Side-chain changes in a minibinder designed against Cas2

The target was the CRISPR-associated endoribonuclease Cas2 from Chloroflexota.

Target sequence: MAKGRGGKDGERQRAIEPGESLTVRNRRRWFVVSYDIPDDRRRTKVMKTLNGFGKRVQYSVFECDLKQSDLERLCTLLRRLIDERQDDVRIYGLCDLCVDKVVMLGLAQRHASRAYVVV

Starting binder sequence: GRRWYPVEYKPKSNSSPPSFYFLSIDKDGKLFIQDVDTDDEYEVSPDDFSPEALEKAKAFVLSQ

All structures and outcomes described here were predicted by computation, and none was measured in an experiment.

The first step introduced p.Phe60Trp into the binder's helix, where Phe60 rested against Asn51 of the target. The variant ranked worse than the starting design, which remained the running best. Trp60 still lay against Asn51 and also formed a hydrogen bond to its backbone. The contacts did not explain the decline, although the larger indole ring may have been harder to accommodate.

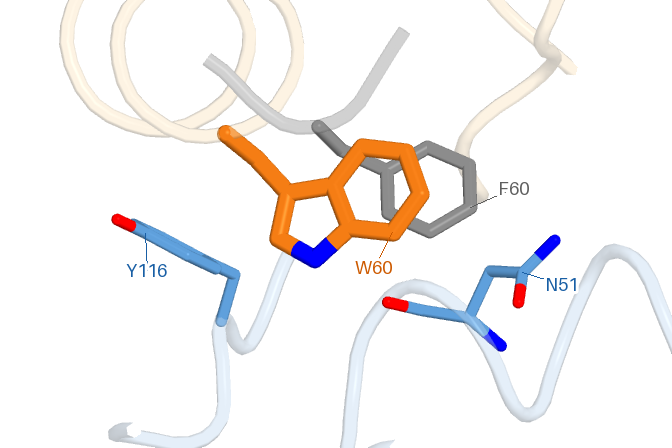
The change p.Phe60Trp beside target Asn51 and Tyr116, with the old side chain in gray, the new one in orange and target residues in blue. Only one of the repeated predictions is pictured each time, with dashes for its possible hydrogen bonds; only those that persist from model to model count as bonds in the text.

The second step made p.Tyr5Arg in the binder's first strand, replacing a ring that lay over target Asn51 and Gly52. This design ranked worse and was set aside. It could not be placed on the target with confidence. Glycine leaves the backbone exposed, and a flat aromatic ring probably covered that surface better than a flexible, positively charged chain.

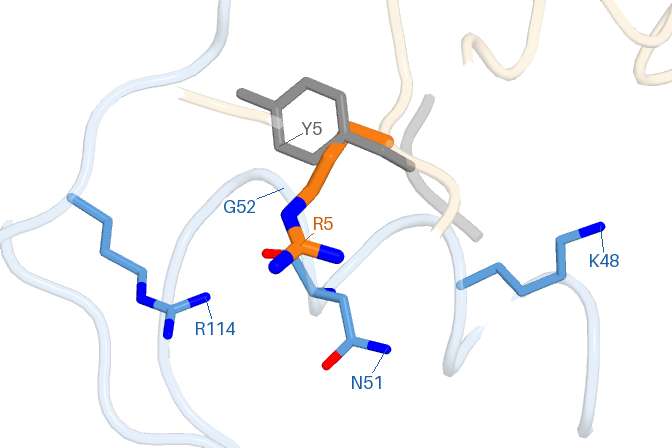
The change p.Tyr5Arg with target Lys48, Asn51, Gly52 and Arg114.

In the third step, p.Asp37Glu and p.Asp39Glu lengthened two acidic side chains of the binder. Asp37, in a loop, had formed a salt bridge with target Arg80, while Asp39, in the fourth strand, had paired with target Arg41 and Lys45. The combination ranked far worse and was discarded. No reliable binding arrangement emerged. Since charge was conserved, the extra length or flexibility was the likely problem, at either position or both.

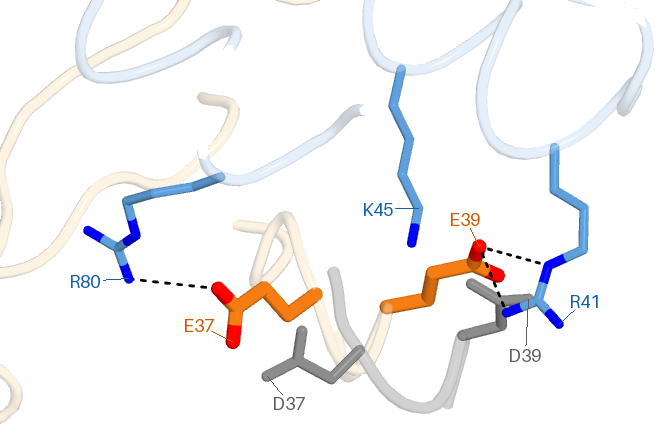
The changes p.Asp37Glu and p.Asp39Glu with target Arg41, Lys45 and Arg80.

The fourth step combined p.Ser19Glu in the second strand with p.Gln34Glu in the third. Binder Ser19 had only grazed target Arg80, and Gln34 had formed a hydrogen bond to target Lys48. The result ranked better and became the running best. Glu34 now made a salt bridge with Lys48, Glu19 remained at the fringe of Arg80, and binder Lys56 gained contact with target Val117. Added negative charge plausibly suited this basic surface, though neither change was tested alone.

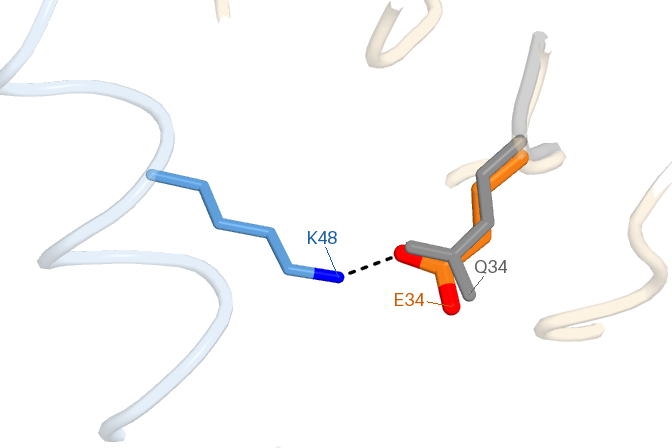
The change p.Gln34Glu beside target Lys48.

With both glutamates carried forward, the fifth step returned to p.Phe60Trp, at the ring adjoining target Asn51. It ranked worse than the new running best and was not kept. This time the binder shifted on the target, and Trp60 only brushed target Asn51 and Tyr116, suggesting that the bulkier ring fitted the earlier arrangement poorly.

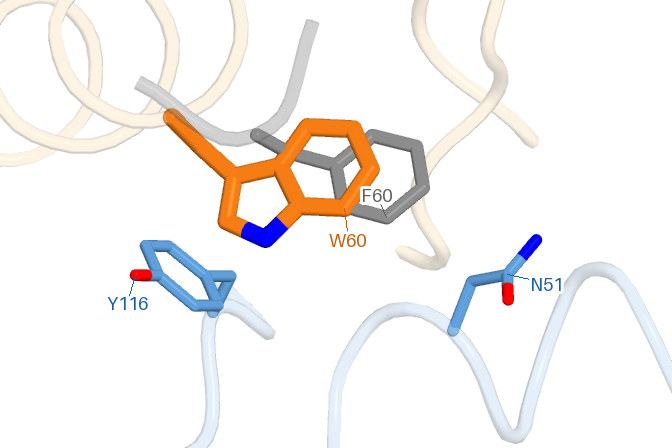
The change p.Phe60Trp near target Asn51 and Tyr116.

The sixth step paired p.Glu8Val with p.Phe60Tyr. Glu8, in the binder's first strand, had formed a salt bridge with target Arg73, and Phe60 had touched target Asn51. Ranking far worse, the variant was dropped. Its position on the target was uncertain. Valine could not pair with arginine, and tyrosine added a hydroxyl that might have needed room or a partner, but these possible costs could not be separated.

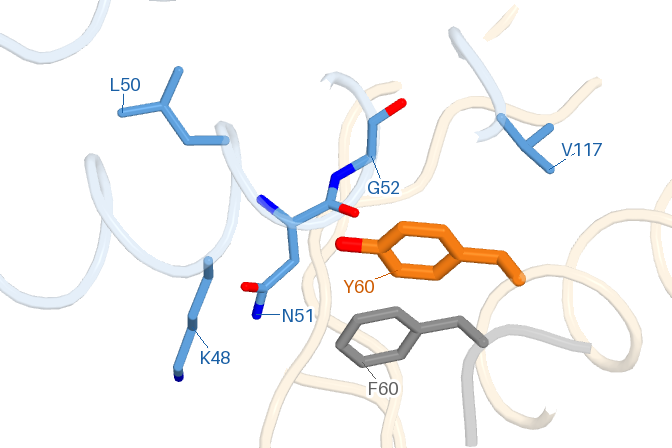
The change p.Phe60Tyr, overlaid on the earlier design's pose, with target Lys48, Leu50, Asn51, Gly52 and Val117.

In the seventh step, p.Glu8Gln alone replaced the acidic partner of target Arg73 with an amide of similar size. The design ranked worse, so Glu8 stayed. Gln8 made a hydrogen bond to Arg73 in place of the salt bridge, while binder Glu19 gained a salt bridge with target Arg80. The decline despite that gain suggested that negative charge at position 8 was useful in itself.

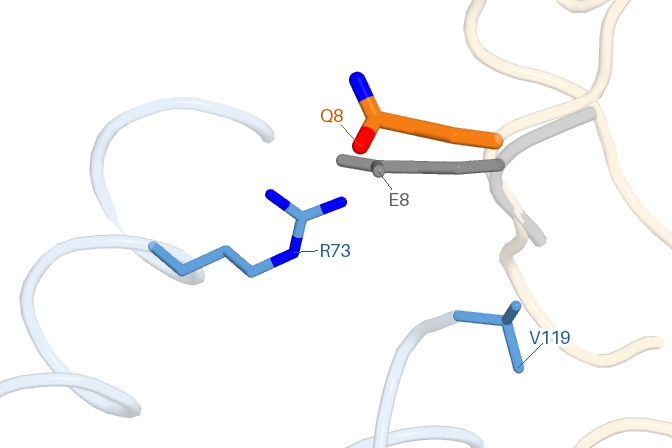
The change p.Glu8Gln with target Arg73 and Val119.

The eighth step made p.Pro6Ala in the first strand, where the binder's proline nestled against target Thr49, Asn51 and Gly52. This single change ranked far worse and was rejected. The prediction gave no dependable complex. Proline both restricts the backbone and presents a compact nonpolar ring, and losing either property could have spoiled the close fit against the target helix.

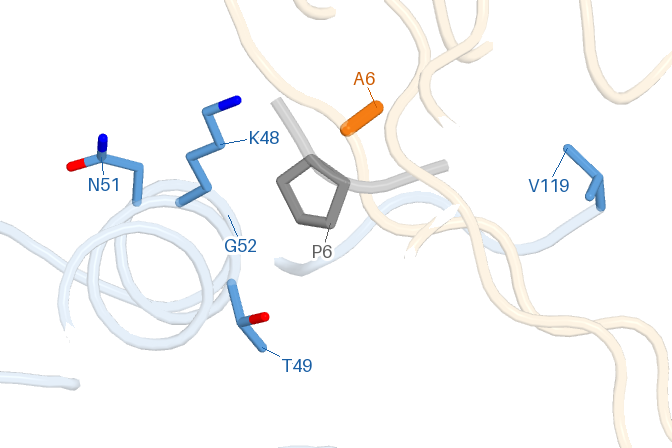
The change p.Pro6Ala with target Lys48, Thr49, Asn51, Gly52 and Val119.

The ninth step, p.Phe20Thr, altered a second-strand residue that had packed among target Thr49, Leu77, Arg80 and Leu81. The variant ranked far worse, leaving the running best as it was. Its contacts could not be assigned reliably. The target's leucines and the aliphatic stem of its arginine offered a hydrophobic patch, which a short, polar threonine was probably unable to cover.

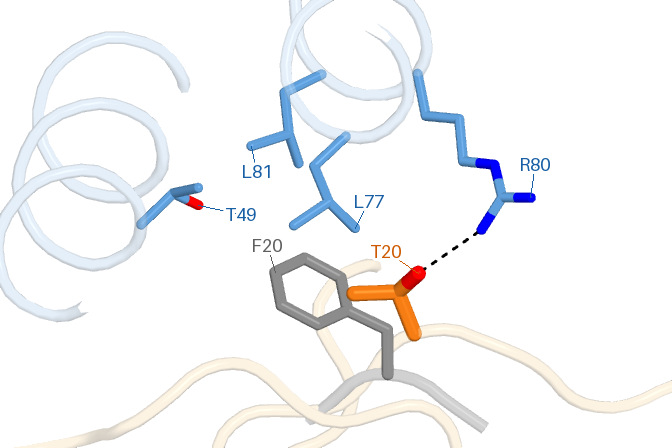
The change p.Phe20Thr with target Thr49, Leu77, Arg80 and Leu81.

The tenth step brought together p.Tyr5Trp and p.Pro6Glu. Binder Tyr5 had covered target Asn51 and Gly52 and formed a hydrogen bond to the backbone of target Val117, while Pro6 had met target Thr49, Asn51 and Gly52. Together the changes ranked far worse, and neither was retained. No convincing placement was found. Loss of the proline may have sufficed, as it had with alanine, but the larger ring or new charge could also have contributed.

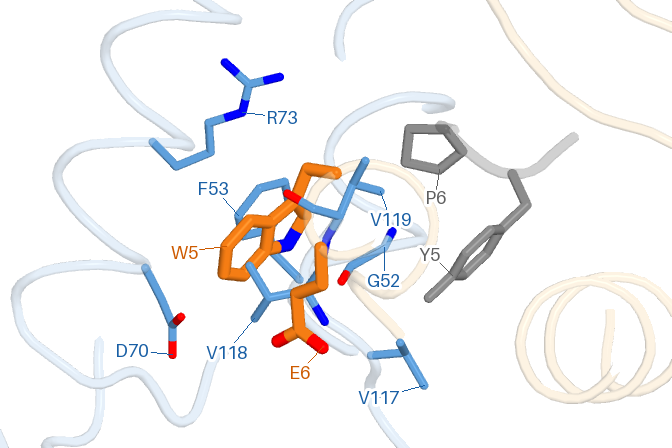
The changes p.Tyr5Trp and p.Pro6Glu, overlaid on the earlier design's pose, with target Gly52, Phe53, Asp70, Arg73, Val117, Val118 and Val119.

The eleventh step comprised p.Ser13Gly, p.Glu19Ser and p.Phe49Ile. The binder's loop residues Ser13 and Phe49 had no lasting contact with the target, and Glu19 only skimmed target Arg80. The design ranked about the same and did not replace the running best. Gly13 and Ile49 likewise found no stable partner, and Ser19 stayed marginally in touch with Arg80. Glu19 therefore seemed to add little in this background, unless the accompanying changes masked its loss.

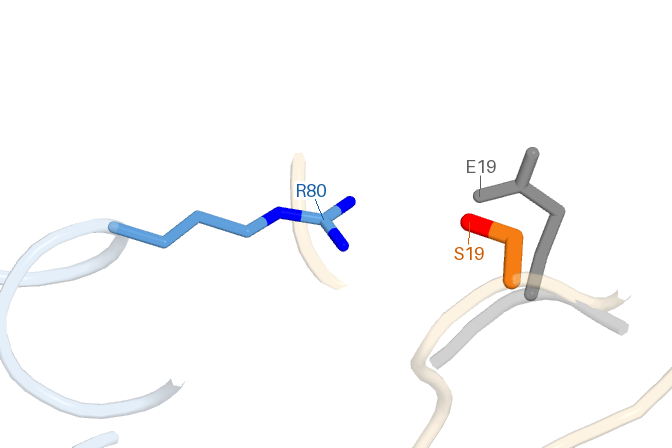
The change p.Glu19Ser beside target Arg80.

The twelfth step made p.Tyr21Ala in the second strand, with p.Glu52Ala and p.Glu55Ala in the helix. None of these binder residues had consistently touched the target. The variant ranked better, and all three changes entered the running best. The alanines made no persistent target contacts either, but binder Glu19 gained a salt bridge with target Arg80, and binder Lys56 lost its contact with target Val117. Any benefit was presumably indirect, perhaps through alanine's preference for helices, and could not be assigned to one change.

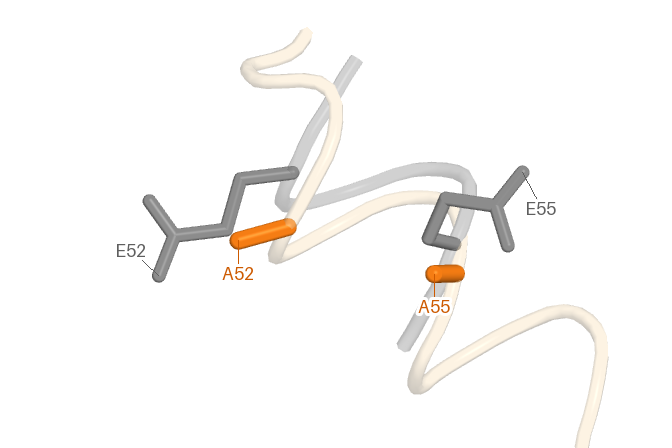
The changes p.Glu52Ala and p.Glu55Ala, with no target residue near enough to be drawn.

The thirteenth step applied p.Glu19Met, p.Phe20Leu and p.Asp39Glu to that design. Binder Glu19 had paired with target Arg80, and Phe20 had covered target Thr49, Leu77, Arg80 and Leu81. Binder Asp39 had lain against target Arg41, forming salt bridges with it and Lys45. The set ranked far worse and was abandoned. Met19 had no regular target contact, and Leu20 reached Leu77 and Arg80 but no longer Thr49 or Leu81. Glu39 preserved the salt bridges and leaned on Lys45. Reduced hydrophobic coverage would agree with the threonine result at position 20, although the lost charge and the longer acid were also possible causes.

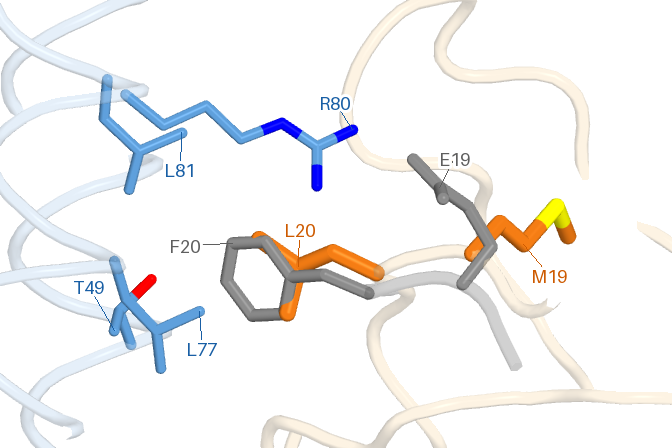
The changes p.Phe20Leu and p.Glu19Met with target Thr49, Leu77, Arg80 and Leu81.

In the fourteenth step, p.Phe60Trp was made in the helix that now carried the new alanines, where Phe60 still touched target Asn51. The outcome was a worse ranking, and phenylalanine was kept. Trp60 packed against Asn51 and hydrogen-bonded to its backbone, while binder Pro6 lost contact with that residue. The indole may have gained its bond at some expense to the neighboring fit.

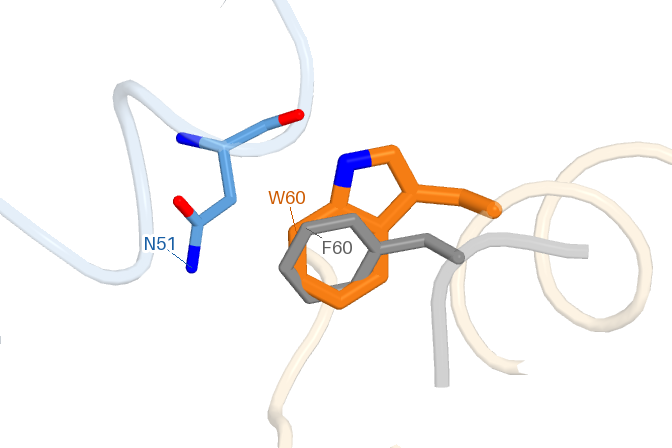
The change p.Phe60Trp beside target Asn51.

The fifteenth step, p.Glu8Asp, shortened a first-strand side chain that, in the running best, no longer held a steady contact with the target. This design ranked better and was carried forward. Asp8 formed a salt bridge with target Arg73, the partner Glu8 had engaged in earlier designs. With less freedom to rotate, aspartate probably held its charge more consistently near the arginine, a reading compatible with the poorer results for variants carrying uncharged glutamine or valine.

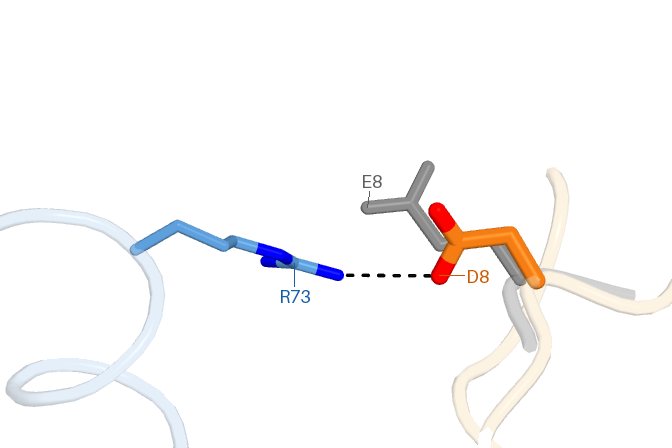
The change p.Glu8Asp beside target Arg73.

The sixteenth step tested p.Phe60Trp alongside Asp8, again replacing the ring that rested on target Asn51. The variant ranked worse, and the running best stood. Trp60 retained the packing and added a hydrogen bond to the Asn51 backbone, and binder Tyr5 gained contact with target Val119. These additions offered no explanation for the result, but tryptophan had now been disfavored in every background tried.

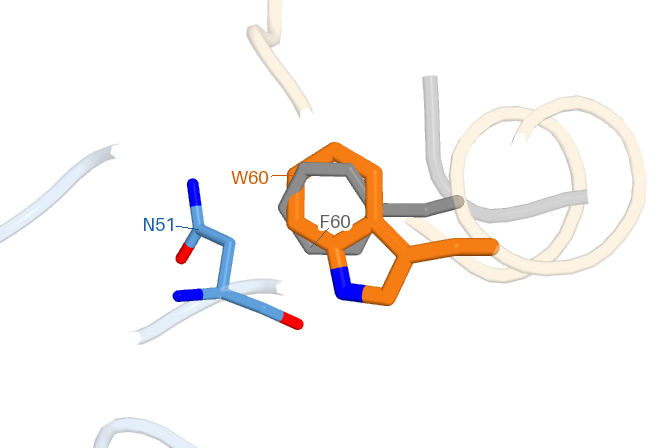
The change p.Phe60Trp with target Asn51.

The best design overall was that of the fifteenth step, carrying p.Glu8Asp, p.Ser19Glu, p.Tyr21Ala, p.Gln34Glu, p.Glu52Ala and p.Glu55Ala. It ranked far better than the starting design, and its interface was predicted with confidence.

Final binder sequence: GRRWYPVDYKPKSNSSPPEFAFLSIDKDGKLFIEDVDTDDEYEVSPDDFSPAALAKAKAFVLSQ

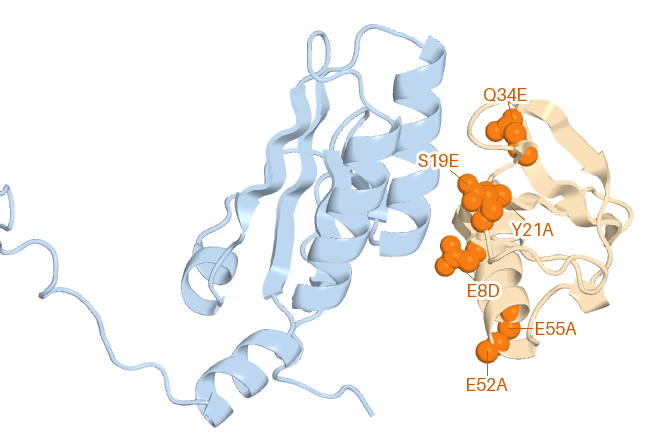
The whole final complex, with the target in pale blue, the binder in pale orange and the side chains that differ from the start as orange spheres.

Taken together, the predictions favored a binder that laid ring-shaped side chains against the target's helices. The clearest needs were proline at position 6, against target Thr49, Asn51 and Gly52, and a large hydrophobic ring at position 20, over target Thr49, Leu77, Arg80 and Leu81. Tyrosine at position 5 and phenylalanine at position 60 were preferred around target Asn51. Binder Trp4 and Phe22 added packing around target Lys48, and the backbones of Trp4 and Val36 hydrogen-bonded to target Asn51 and Lys45, respectively, although these binder positions were never varied.

Around this core, the predictions favored acidic side chains facing the target's basic ones: binder Asp8 with Arg73, Glu34 with Lys48, Glu19 and Asp37 with Arg80, and Asp39 with Arg41 and Lys45. Support for Glu19 was limited, and length appeared to matter as well as charge. The changes to avoid, by the same predictions, were replacing Pro6, shrinking Phe20, placing arginine at position 5, neutralizing position 8, lengthening Asp37 and Asp39 together, and enlarging Phe60 to tryptophan, even where the larger ring offered an extra hydrogen bond.